# Reading a nanobody interface on a TerB family protein

The target is a TerB family tellurite resistance protein from a Myxococcales bacterium; the chain used here may be one domain of it. The binder is a nanobody. Every structure and every binding outcome below is computed from modelled complexes; none is measured.

Target sequence: MTLDDLEPHERLAFAGLVRTMVRADGVLTAAESAALSTLAREVGSLRFWRCMTEAQQALPDMEDLSDAARNVSRPPVQQWIYEVLVGMAAADGNMGEAEGRLLDWLRALWGL

Starting nanobody sequence: EVQLVESGGGLVQAGGSLRLSCVASGIISDLNYMAWYRQPPGNERDWVATILYDDLFYADSVKGRFTVSRDNAKNTLYLQMNSLEPEDTATYYCWDLNRDIWGQGTLVTVSS

The two are predicted to dock like this:
């Protein structure tokens, strides 16, 4: 699945969740940086950074992120986003507590 | 009209340093959503670094060697490149993510 397969509101939620995951532990590690580089390359770095810019502007807090995530209604998209976030959280071999909480929240939201 | 102009490129020996500048002209009051890309000879443009407001992201290949900074008073984005390697040889571009505007590029050649 690529960003072209997502609707605009799904891309916004995806980028918002990625941004929140990366910030969950405060400091971007070498493993997280590598995971971001790989993700950006796989989904198309130009579009990826545009979506990240839009998410930073449109989803400034958790309430906005929650609304965006709730609007992702297609199960294949929900599953794909969740799997991408799991891969990012596991990049350094250990999942942080904040990253785990975000994934648990998202799994409950989408009934995964 | 808004334009981005890169400068500071040139020939440098491996291990050396360069500082690139990206000057924004026109009505740009902030450089909050910016990126650096590079295009090695005969290759596609490759992501280097991104600023999303206060968040800085670096490609794994440049992390620890390159630093992005801003001088809003001069409407200038900087890329400080240290410990340069021959594989850093490329044309470097700045990109205003919010306006989707690219500069014309500045060539960096790193000799062994």
């Amino acid at each position: 699945m690529t960003l072209d397969d997502l609707e605009p509101h799904e891309r916004l939620a995806f980028a918002g969740l990625v941004r929140t995951m990366v910030r969950a532990d405060g400091v971007l590690t070498a493993a997280e940086s590598a995971a971001l580089s790989t993700l950006a390359r796989e989904v198309g770095s130009l579009r990826f950074w545009r979506c990240m810019t839009e998410a930073q502007q449109a989803l400034p807090d958790m309430e906005d992120l929650s609304d965006a995530a709730r609007n992702v209604s297609r199960p294949p998209v929900q599953q794909w986003i969740y799997e991408v976030l799991v891969g990012m959280a596991a990049a350094d071999g250990n999942m942080g507590e904040a990253e785990g909480r975000l994934l648990d929240w998202l799994r409950a939201l989408w009934g995964l | 009209e808004v334009q981005l102009v890169e400068s500071g490129g040139g020939l440098v020996q491996a291990g050396g340093s360069l500082r690139l500048s990206c000057v924004a002209s026109g009505i740009i009051s902030d450089l909050n959503y910016m990126a650096w890309y590079r295009q090695p000879p005969g290759n596609e443009r490759d992501w280097v670094a991104t600023i999303l407001y206060d968040d800085l992201f670096y490609a794994d290949s440049v992390k620890g060697r390159f630093t992005v900074s801003r001088d809003n008073a001069k409407n200038t984005l900087y890329l400080q490149m240290n410990s340069l390697e021959p594989e850093d040889t490329a044309t470097y571009y700045c990109w205003d993510l919010n306006r989707d505007i690219w500069g014309q590029g500045t060539l960096v050649t790193v000799s062994s």

Residues are counted sequentially along each chain, not by an antibody numbering scheme.

The site on the target is mostly helical, with a loop running through Val22, Arg23, Ala24, Gly26 and Leu28. It mixes three kinds of surface. Leu28, Leu36, Leu46, Trp49 and Met52 are hydrophobic. Arg19, Arg23, Arg41 and Arg50 are positively charged. Ser33, Ser37, Ser45, Thr53, Gln56 and Gln57 are polar and uncharged.

In the starting model, the binder's framework residues Tyr37, Trp47 and Trp102 join CDR3 residue Trp95 around target residues Ser37, Ser45, Leu46, Trp49 and Arg50. CDR2 covers the area from Arg23 to Thr53, and CDR1 contributes Tyr33. Each mutant below is compared with the incumbent, the best design so far. At first, that is the starting nanobody.

## Thr50Trp

Q: Thr50 is a small CDR2 residue facing the target's Trp49. What happens when it becomes Trp?

A: Predicted affinity is far lower, and the incumbent stays. Thr50 packs against target Trp49 in the incumbent, but the mutant has no reliably modelled placement, so its new contacts cannot be read. Trp is much larger than Thr, and there may be too little room for it here.

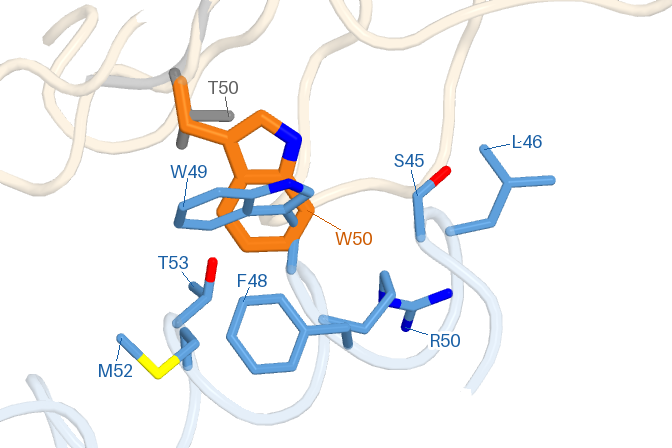
Close-up of Thr50Trp laid onto the earlier design's pose, with the old side chain gray, the new one orange and target residues such as Trp49, Arg50 and Thr53 blue. Here and below, any dashes link polar atoms that lie close in one sampled model; the text goes by what most predictions agree on, which may be fewer bonds.

## Leu97Asp

Q: Leu97 sits in CDR3, near the target's Trp49 and Thr53. How does a change to Asp fare?

A: This mutant is a far poorer predicted binder, so the incumbent is kept. Leu97 packs on Trp49 and Thr53, while its backbone hydrogen-bonds to Arg50. In the mutant the binder adopts a different pose, where Asp97 forms salt bridges with Arg19 and Arg23 and its backbone bonds to Gln56. The new salt bridges probably do not repay the loss of a hydrophobic anchor.

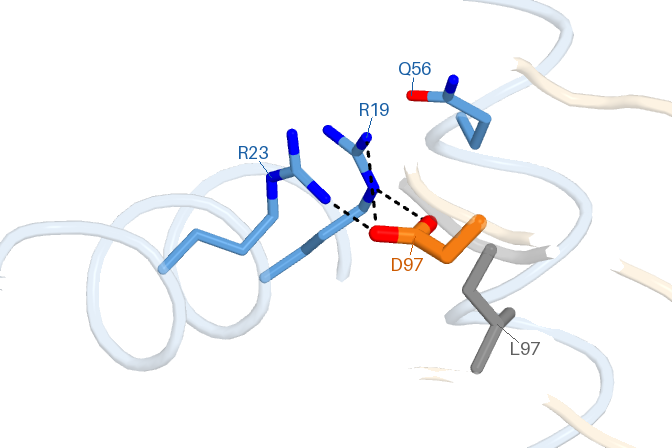
Close-up of Leu97Asp, with the old binder laid onto the new pose and target residues Arg19, Arg23 and Gln56 shown.

## Asp55Arg

Q: Asp55, in CDR2, lies beside the target's Arg23. What does reversing its charge with Arg do?

A: It is predicted to weaken binding greatly; the incumbent remains. Asp55 makes a salt bridge with Arg23, whereas the model finds no dependable position for Arg55. A likely reason is repulsion, since the change sets one positive charge near another.

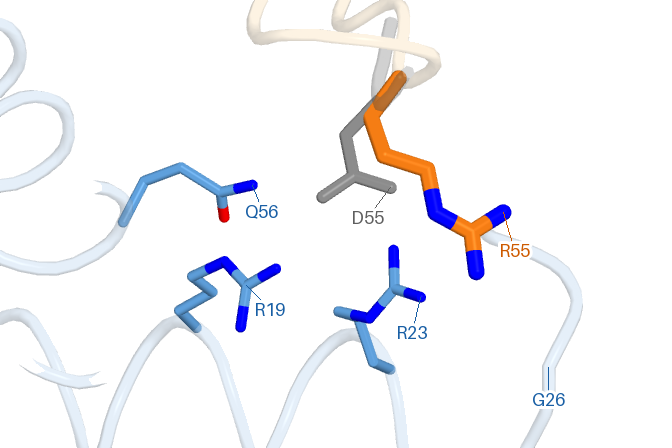
Close-up of Asp55Arg laid onto the earlier design's pose, with target residues Arg19, Arg23, Gly26 and Gln56.

## Tyr33His and Asp100Asn

Q: Tyr33 in CDR1 lies over Thr53, Gln56 and Gln57, and Asp100 in CDR3 faces Arg50. What if they become His and Asn together?

A: Far weaker binding is predicted, and the incumbent holds its place. Tyr33 packs on all three of those target residues, but His33 keeps no lasting contact. Asp100 has a salt bridge with Arg50; Asn100 only grazes Gln56. The pose shifts, and binder residue Leu52 loses Met52. Asn carries no charge to pair with Arg50, which may contribute, but the two changes cannot be separated.

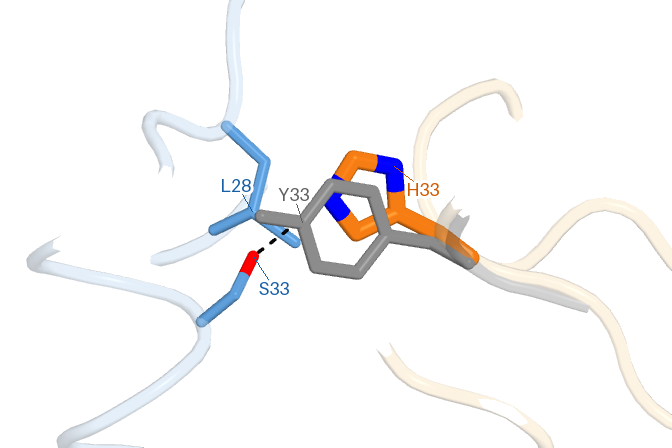
Close-up of Tyr33His, with the old binder laid onto the new pose and target residues Leu28 and Ser33 drawn.

## Phe57Tyr and Leu97Tyr

Q: Phe57 in CDR2 meets Leu28, Leu36 and Trp49, while Leu97 in CDR3 meets Trp49 and Thr53. Can both become Tyr?

A: The double mutant is a far poorer predicted binder, and the incumbent is unchanged. Both original side chains pack on hydrophobic target surface, and neither Tyr can be placed with confidence. Each change adds a polar hydroxyl where the old side chain had none, a possible cost, though the pair does not show which change matters more.

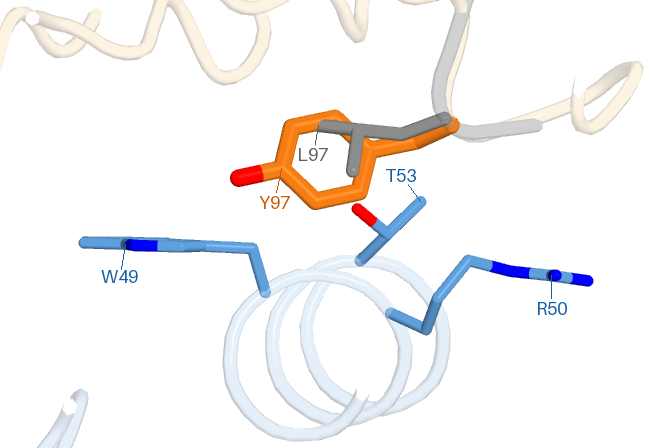
Close-up of Leu97Tyr laid onto the earlier design's pose, with target residues Trp49, Arg50 and Thr53.

## Asp55Glu and Phe57Lys

Q: In CDR2, Asp55 becomes the longer acid Glu, and Phe57 becomes the charged Lys. What follows?

A: Predicted affinity falls far below that of the incumbent, which is retained. Asp55 pairs with Arg23 and Phe57 packs on Leu28, Leu36 and Trp49, but the mutant's arrangement is too uncertain to read. Glu keeps the negative charge, so the likelier problem is Lys57, which puts a charge against a hydrophobic patch. That remains an inference, because the changes come together.

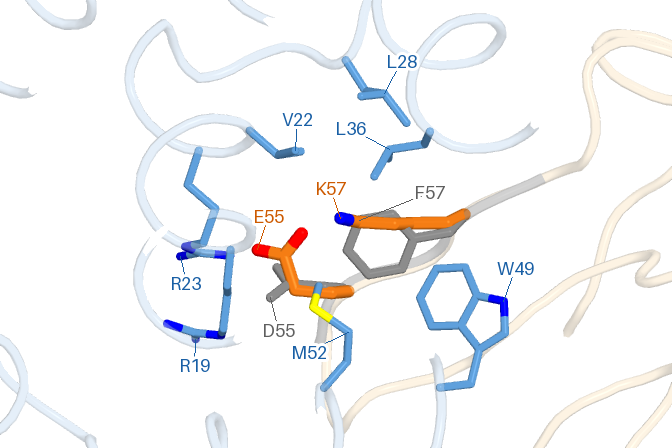
Close-up of Phe57Lys and Asp55Glu laid onto the earlier design's pose, with target residues including Arg23, Leu28, Leu36 and Trp49.

## Tyr33Gln

Q: Tyr33 in CDR1 is an aromatic residue on a mostly polar patch. Does Gln suit the spot?

A: The mutant is predicted to weaken binding, plainly but without collapse, and the incumbent stays. Tyr33 packs on Thr53, Gln56 and Gln57; Gln33 has just a hydrogen bond to Gln57. Nearby, binder residue Tyr53 gains packing on Gln56, while Asn98 loses its hydrogen bond to Gln57. The single new bond probably does not make up for the lost packing.

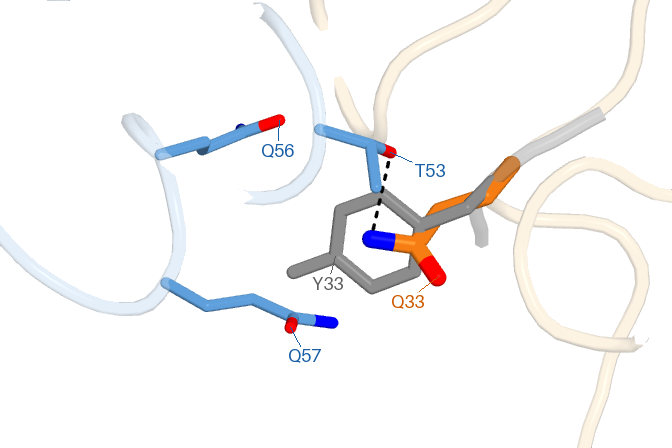
Close-up of Tyr33Gln with target residues Thr53, Gln56 and Gln57.

## Leu52Arg and Leu56Phe

Q: Two CDR2 leucines change: Leu52, over Trp49, Met52 and Thr53, to Arg, and Leu56, at the edge near Leu28, to Phe. What is the result?

A: Binding is predicted to be far weaker, leaving the incumbent in place. Leu52 packs on all three of its target neighbours, while Leu56 makes only a marginal contact with Leu28. No trustworthy contacts emerge for either replacement. Arg52 may be the greater burden, as it brings charge to a largely hydrophobic contact, but the pair cannot prove it.

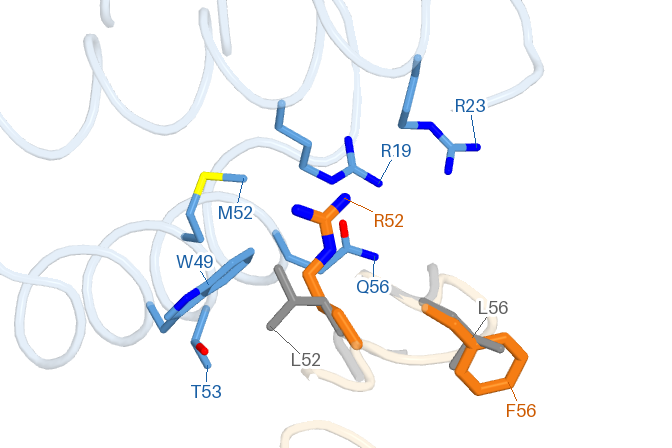
Close-up of Leu52Arg and Leu56Phe laid onto the earlier design's pose, with target residues including Trp49, Met52 and Thr53.

## Leu52Val and Asp55Asn

Q: These CDR2 changes look gentler: Leu52 becomes the smaller Val, and Asp55 becomes its neutral relative Asn. Are they tolerated?

A: No; the double mutant is a far poorer predicted binder, and the incumbent is kept. The contacts at stake are Leu52's packing on Trp49, Met52 and Thr53, and Asp55's salt bridge with Arg23. The modelled placement is unreliable. Val offers less surface and Asn no charge, so either loss could contribute.

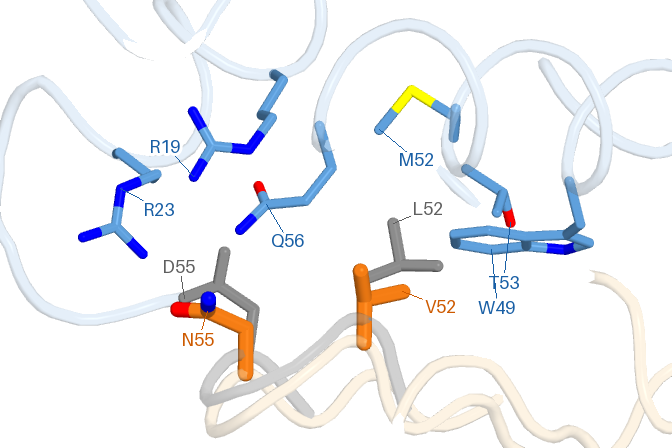
Close-up of Leu52Val and Asp55Asn laid onto the earlier design's pose, with target residues including Arg23, Trp49 and Met52.

## Leu97Lys and Asp100Ser

Q: In CDR3, Leu97 becomes Lys and Asp100 becomes Ser, both near the target's Arg50. How does the mutant compare?

A: Its predicted affinity is far lower, so the incumbent continues. Leu97's packing on Trp49 and Thr53 and Asp100's salt bridge with Arg50 are both put at risk, and the model gives no firm position for the new residues. Together the changes add a positive charge and remove a negative one near Arg50, which is probably unfavorable.

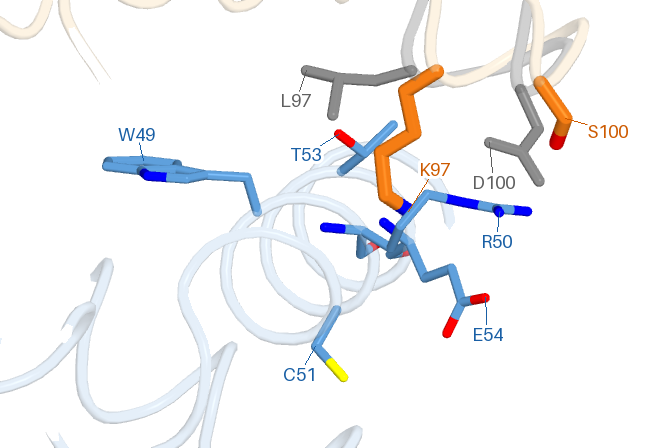
Close-up of Leu97Lys and Asp100Ser laid onto the earlier design's pose, with target residues including Trp49, Arg50 and Thr53.

## Phe57Val and Asn98Ser

Q: Phe57 in CDR2 becomes Val, still hydrophobic, while Asn98 in CDR3, beside Gln57, becomes Ser. What does this pair do?

A: It is predicted to weaken binding greatly, and the incumbent survives. Phe57 packs on Leu28, Leu36 and Trp49, and Asn98 hydrogen-bonds to Gln57, but neither new residue settles into a credible position. The contacts do not explain the size of the drop or divide it between the changes.

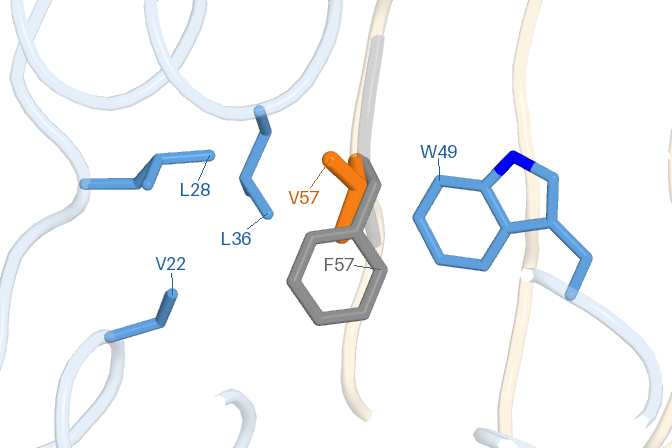
Close-up of Phe57Val laid onto the earlier design's pose, with target residues Val22, Leu28, Leu36 and Trp49.

## Asp55Trp and Asn98Arg

Q: Asp55 in CDR2 becomes the large aromatic Trp, and Asn98 in CDR3 becomes Arg. What happens to binding?

A: Predicted affinity is higher, and this double mutant becomes the incumbent. Asp55's salt bridge with Arg23 disappears, but Trp55 packs on Val22, Ala24 and Leu28. Asn98's bond to Gln57 gives way to one from Arg98's backbone to Arg50. Thr50 also gains a hydrogen bond to Trp49, and Phe57 gains packing on Ser33, while Tyr33 loses Gln57. The broad nonpolar surface of Trp plausibly suits its new neighbours, though the gain belongs to the pair.

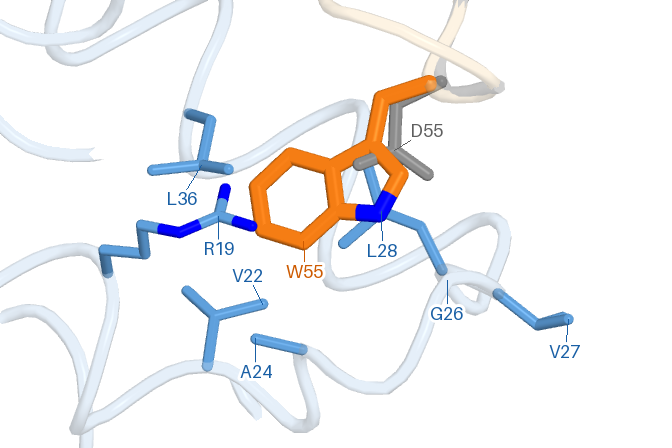
Close-up of Asp55Trp, with the old binder laid onto the new pose and target residues including Val22, Ala24 and Leu28.

## Tyr33His and Leu97Tyr

Q: With Trp55 and Arg98 carried forward, Tyr33 in CDR1 becomes His and Leu97 in CDR3 becomes Tyr. Does the new background accept them?

A: This is a poorer predicted binder, and the incumbent stays. Tyr33's packing on Thr53 and Gln56 is replaced by a hydrogen bond from His33 to Gln56. Tyr97 retains Leu97's packing on Trp49 and Thr53 and its backbone bond to Arg50. Binder residue Tyr53 gains packing and a hydrogen bond at Gln56, but Leu52 loses Trp49. That lost hydrophobic contact may outweigh the polar gains.

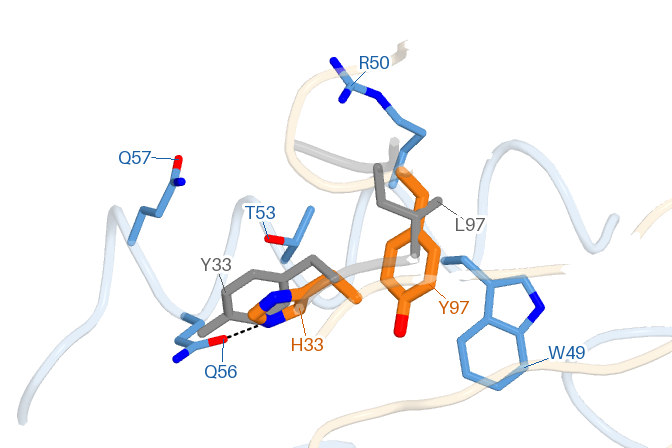
Close-up of Leu97Tyr and Tyr33His with target residues Trp49, Arg50, Thr53, Gln56 and Gln57.

## Leu97Ser and Arg98Leu

Q: Two neighbours in CDR3 change: Leu97 to the small, polar Ser, and Arg98 to the hydrophobic Leu. Which way does binding go?

A: Down: the mutant is predicted to weaken binding, and the incumbent is retained. Ser97 swaps packing on Trp49 and Thr53 for a hydrogen bond to Thr53, while its backbone still bonds to Arg50. Leu98 also keeps its backbone bond to Arg50 and adds packing on Thr53 and Gln57. Tyr33 gains a bond to Gln57, but Leu52 loses Trp49. Less hydrophobic contact with Trp49 is a plausible cause.

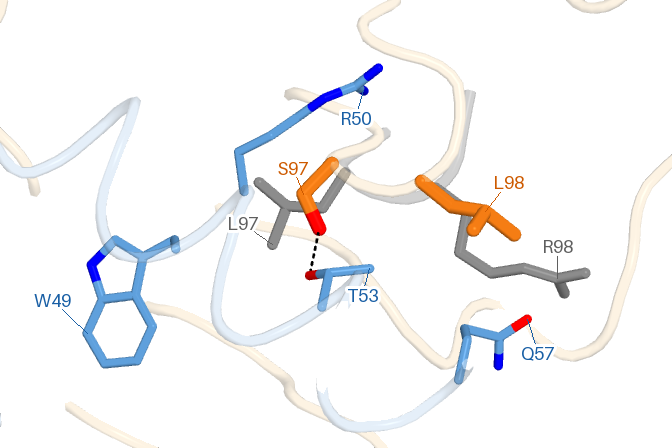
Close-up of Leu97Ser and Arg98Leu with target residues Trp49, Arg50, Thr53 and Gln57.

## Phe57Leu

Q: Phe57 in CDR2 now touches Leu28, Ser33, Leu36 and Trp49. What if its ring is replaced by the smaller Leu?

A: The mutant is a better predicted binder and becomes the incumbent. Leu57 keeps packing on Ser33, Leu36 and Trp49, though its contact with Leu28 drops out. The backbone of neighbouring Tyr58 gains a hydrogen bond to Ser37. Leu is still hydrophobic, so an aromatic ring seems unnecessary here, but the contacts only partly explain the gain.

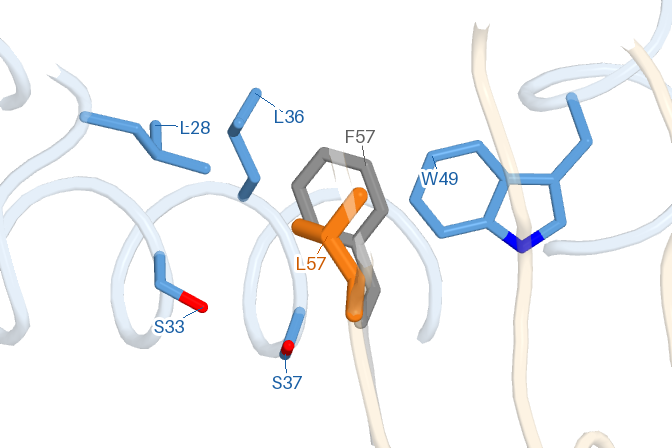
Close-up of Phe57Leu with target residues Leu28, Ser33, Leu36, Ser37 and Trp49.

## Arg99Trp and Asp100Tyr

Q: In the Leu57 background, Arg99 and Asp100 in CDR3, both near the target's Arg50, become Trp and Tyr. How do two aromatics do?

A: Far weaker binding is predicted, so the incumbent remains. Asp100 packs on Arg50 and Arg99 touches it only lightly; the replacements have no dependable modelled position. Losing the negative charge beside Arg50 may hurt, although the pair leaves the share of each change open.

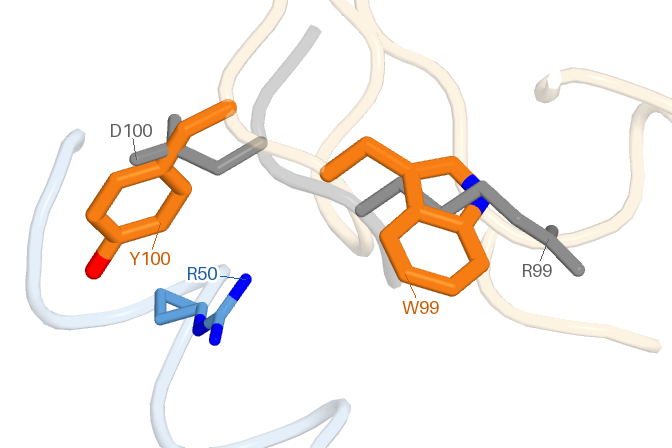
Close-up of Asp100Tyr and Arg99Trp with target residue Arg50.

## Tyr33Met and Leu52Ile

Q: Tyr33 in CDR1 becomes the flexible, hydrophobic Met, and Leu52 in CDR2 becomes its isomer Ile. Is this a mild pair?

A: Not by prediction: affinity is far lower, and the incumbent stands. Tyr33 packs on Thr53 and Gln56, and Leu52 on Met52 and Thr53, but the mutant's own contacts cannot be trusted. Both new residues are hydrophobic, and Ile matches Leu in size, so the contacts offer no clear reason for so large a loss.

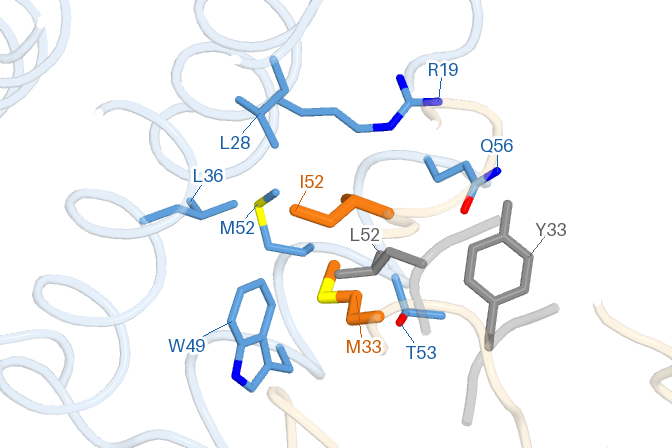
Close-up of Leu52Ile and Tyr33Met with target residues including Trp49, Met52, Thr53 and Gln56.

## Leu52Val and Leu57Tyr

Q: Two CDR2 leucines change in opposite directions, Leu52 to the smaller Val and Leu57 to the larger Tyr. What results?

A: The double mutant is a far poorer predicted binder, and the incumbent is untouched. Leu52 packs on Met52 and Thr53, and Leu57 on Ser33, Leu36 and Trp49; neither replacement is placed reliably. A poorer fit in size at one or both positions is possible, but the pair cannot locate the fault.

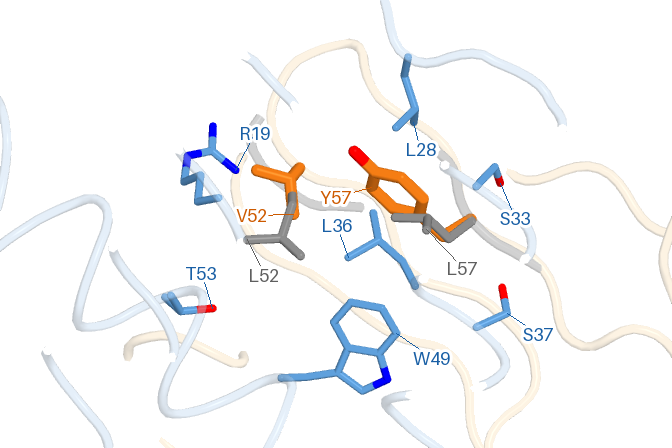
Close-up of Leu57Tyr and Leu52Val laid onto the earlier design's pose, with target residues including Ser33, Leu36, Trp49 and Thr53.

## Tyr33Asp and Leu97Val

Q: Tyr33 in CDR1 becomes the small acid Asp, and Leu97 in CDR3 is trimmed to Val. What is the effect?

A: The pair is predicted to strengthen binding, and it becomes the incumbent. Tyr33 packs on Thr53 and Gln56; Asp33 packs on Thr53 and hydrogen-bonds to it. Val97 keeps Trp49, Thr53 and the backbone bond to Arg50, and adds packing on Arg50. Binder residue Tyr53 gains packing on Arg19 and Gln56 and a hydrogen bond to the backbone of Met52, while Trp55 loses Arg19. Val is smaller but still hydrophobic, which plausibly preserves the anchor. The credit is shared.

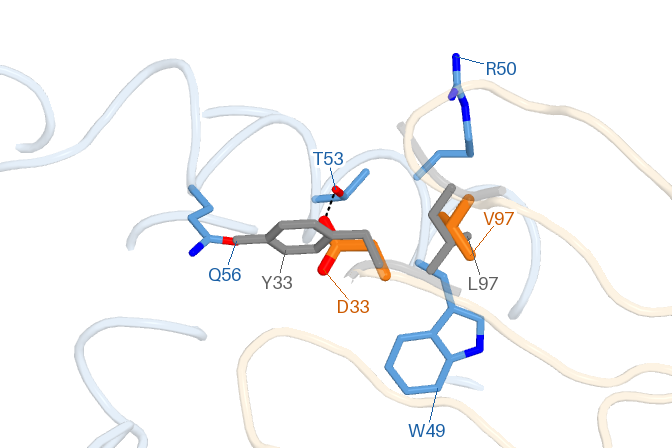
Close-up of Leu97Val and Tyr33Asp with target residues Trp49, Arg50, Thr53 and Gln56.

## The final design

The last incumbent is the best design overall. It carries Tyr33Asp, Asp55Trp, Phe57Leu, Leu97Val and Asn98Arg, and it is a far better predicted binder than the starting nanobody, with a confidently modelled interface.

Final nanobody sequence: EVQLVESGGGLVQAGGSLRLSCVASGIISDLNDMAWYRQPPGNERDWVATILYDWLLYADSVKGRFTVSRDNAKNTLYLQMNSLEPEDTATYYCWDVRRDIWGQGTLVTVSS

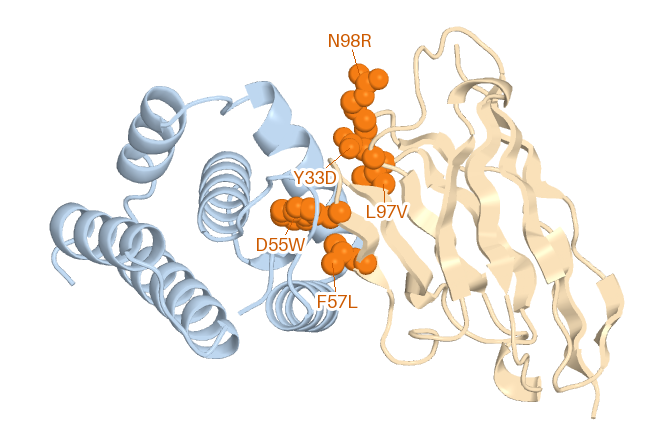
The whole final complex, with the target pale blue, the binder pale orange and the side chains that differ from the start shown as orange spheres.

## What this target wants from a binder

Q: Which positions carry the interface, and what does each need?

A: The predictions favor a hydrophobic core around target Trp49. Binder position 97 should be compact and hydrophobic: Val appears in the best design, while every mutant with Asp, Lys, Ser or Tyr there loses, though only Asp was tried alone. Position 57 favors Leu, the one change there tested by itself; Tyr, Lys and Val appear only in losing pairs. Position 52 is best left as Leu, since Arg, Val and Ile all occur in far weaker pairs, with the blame unassigned.

At position 55, Trp suits the nonpolar surface of Val22, Ala24 and Leu28, although its gain came together with Arg98. Arg at 55 is best avoided. At position 33, Asp is favored alongside Val97; Gln alone is worse, so polarity by itself is not the rule. Position 98 reaches Arg50 through its backbone, and Arg is the favored side chain in the combinations tried.

Q: What else should be kept, and what avoided?

A: Keep Asp100 near target Arg50: Asn, Ser and Tyr all appear there in far weaker pairs. Keep Thr50 small, because Trp alone is strongly disfavored. The framework residues Tyr37, Trp47 and Trp102, with Trp95 in CDR3, hold the Ser37 to Arg50 side in the final model, and Asp60 forms a salt bridge with Arg41. Overall, the predictions favor fitted hydrophobic side chains against Trp49 and its neighbours, and negative rather than added positive charge close to the target's arginines. They also warn that a new salt bridge or hydrogen bond may not repay lost packing.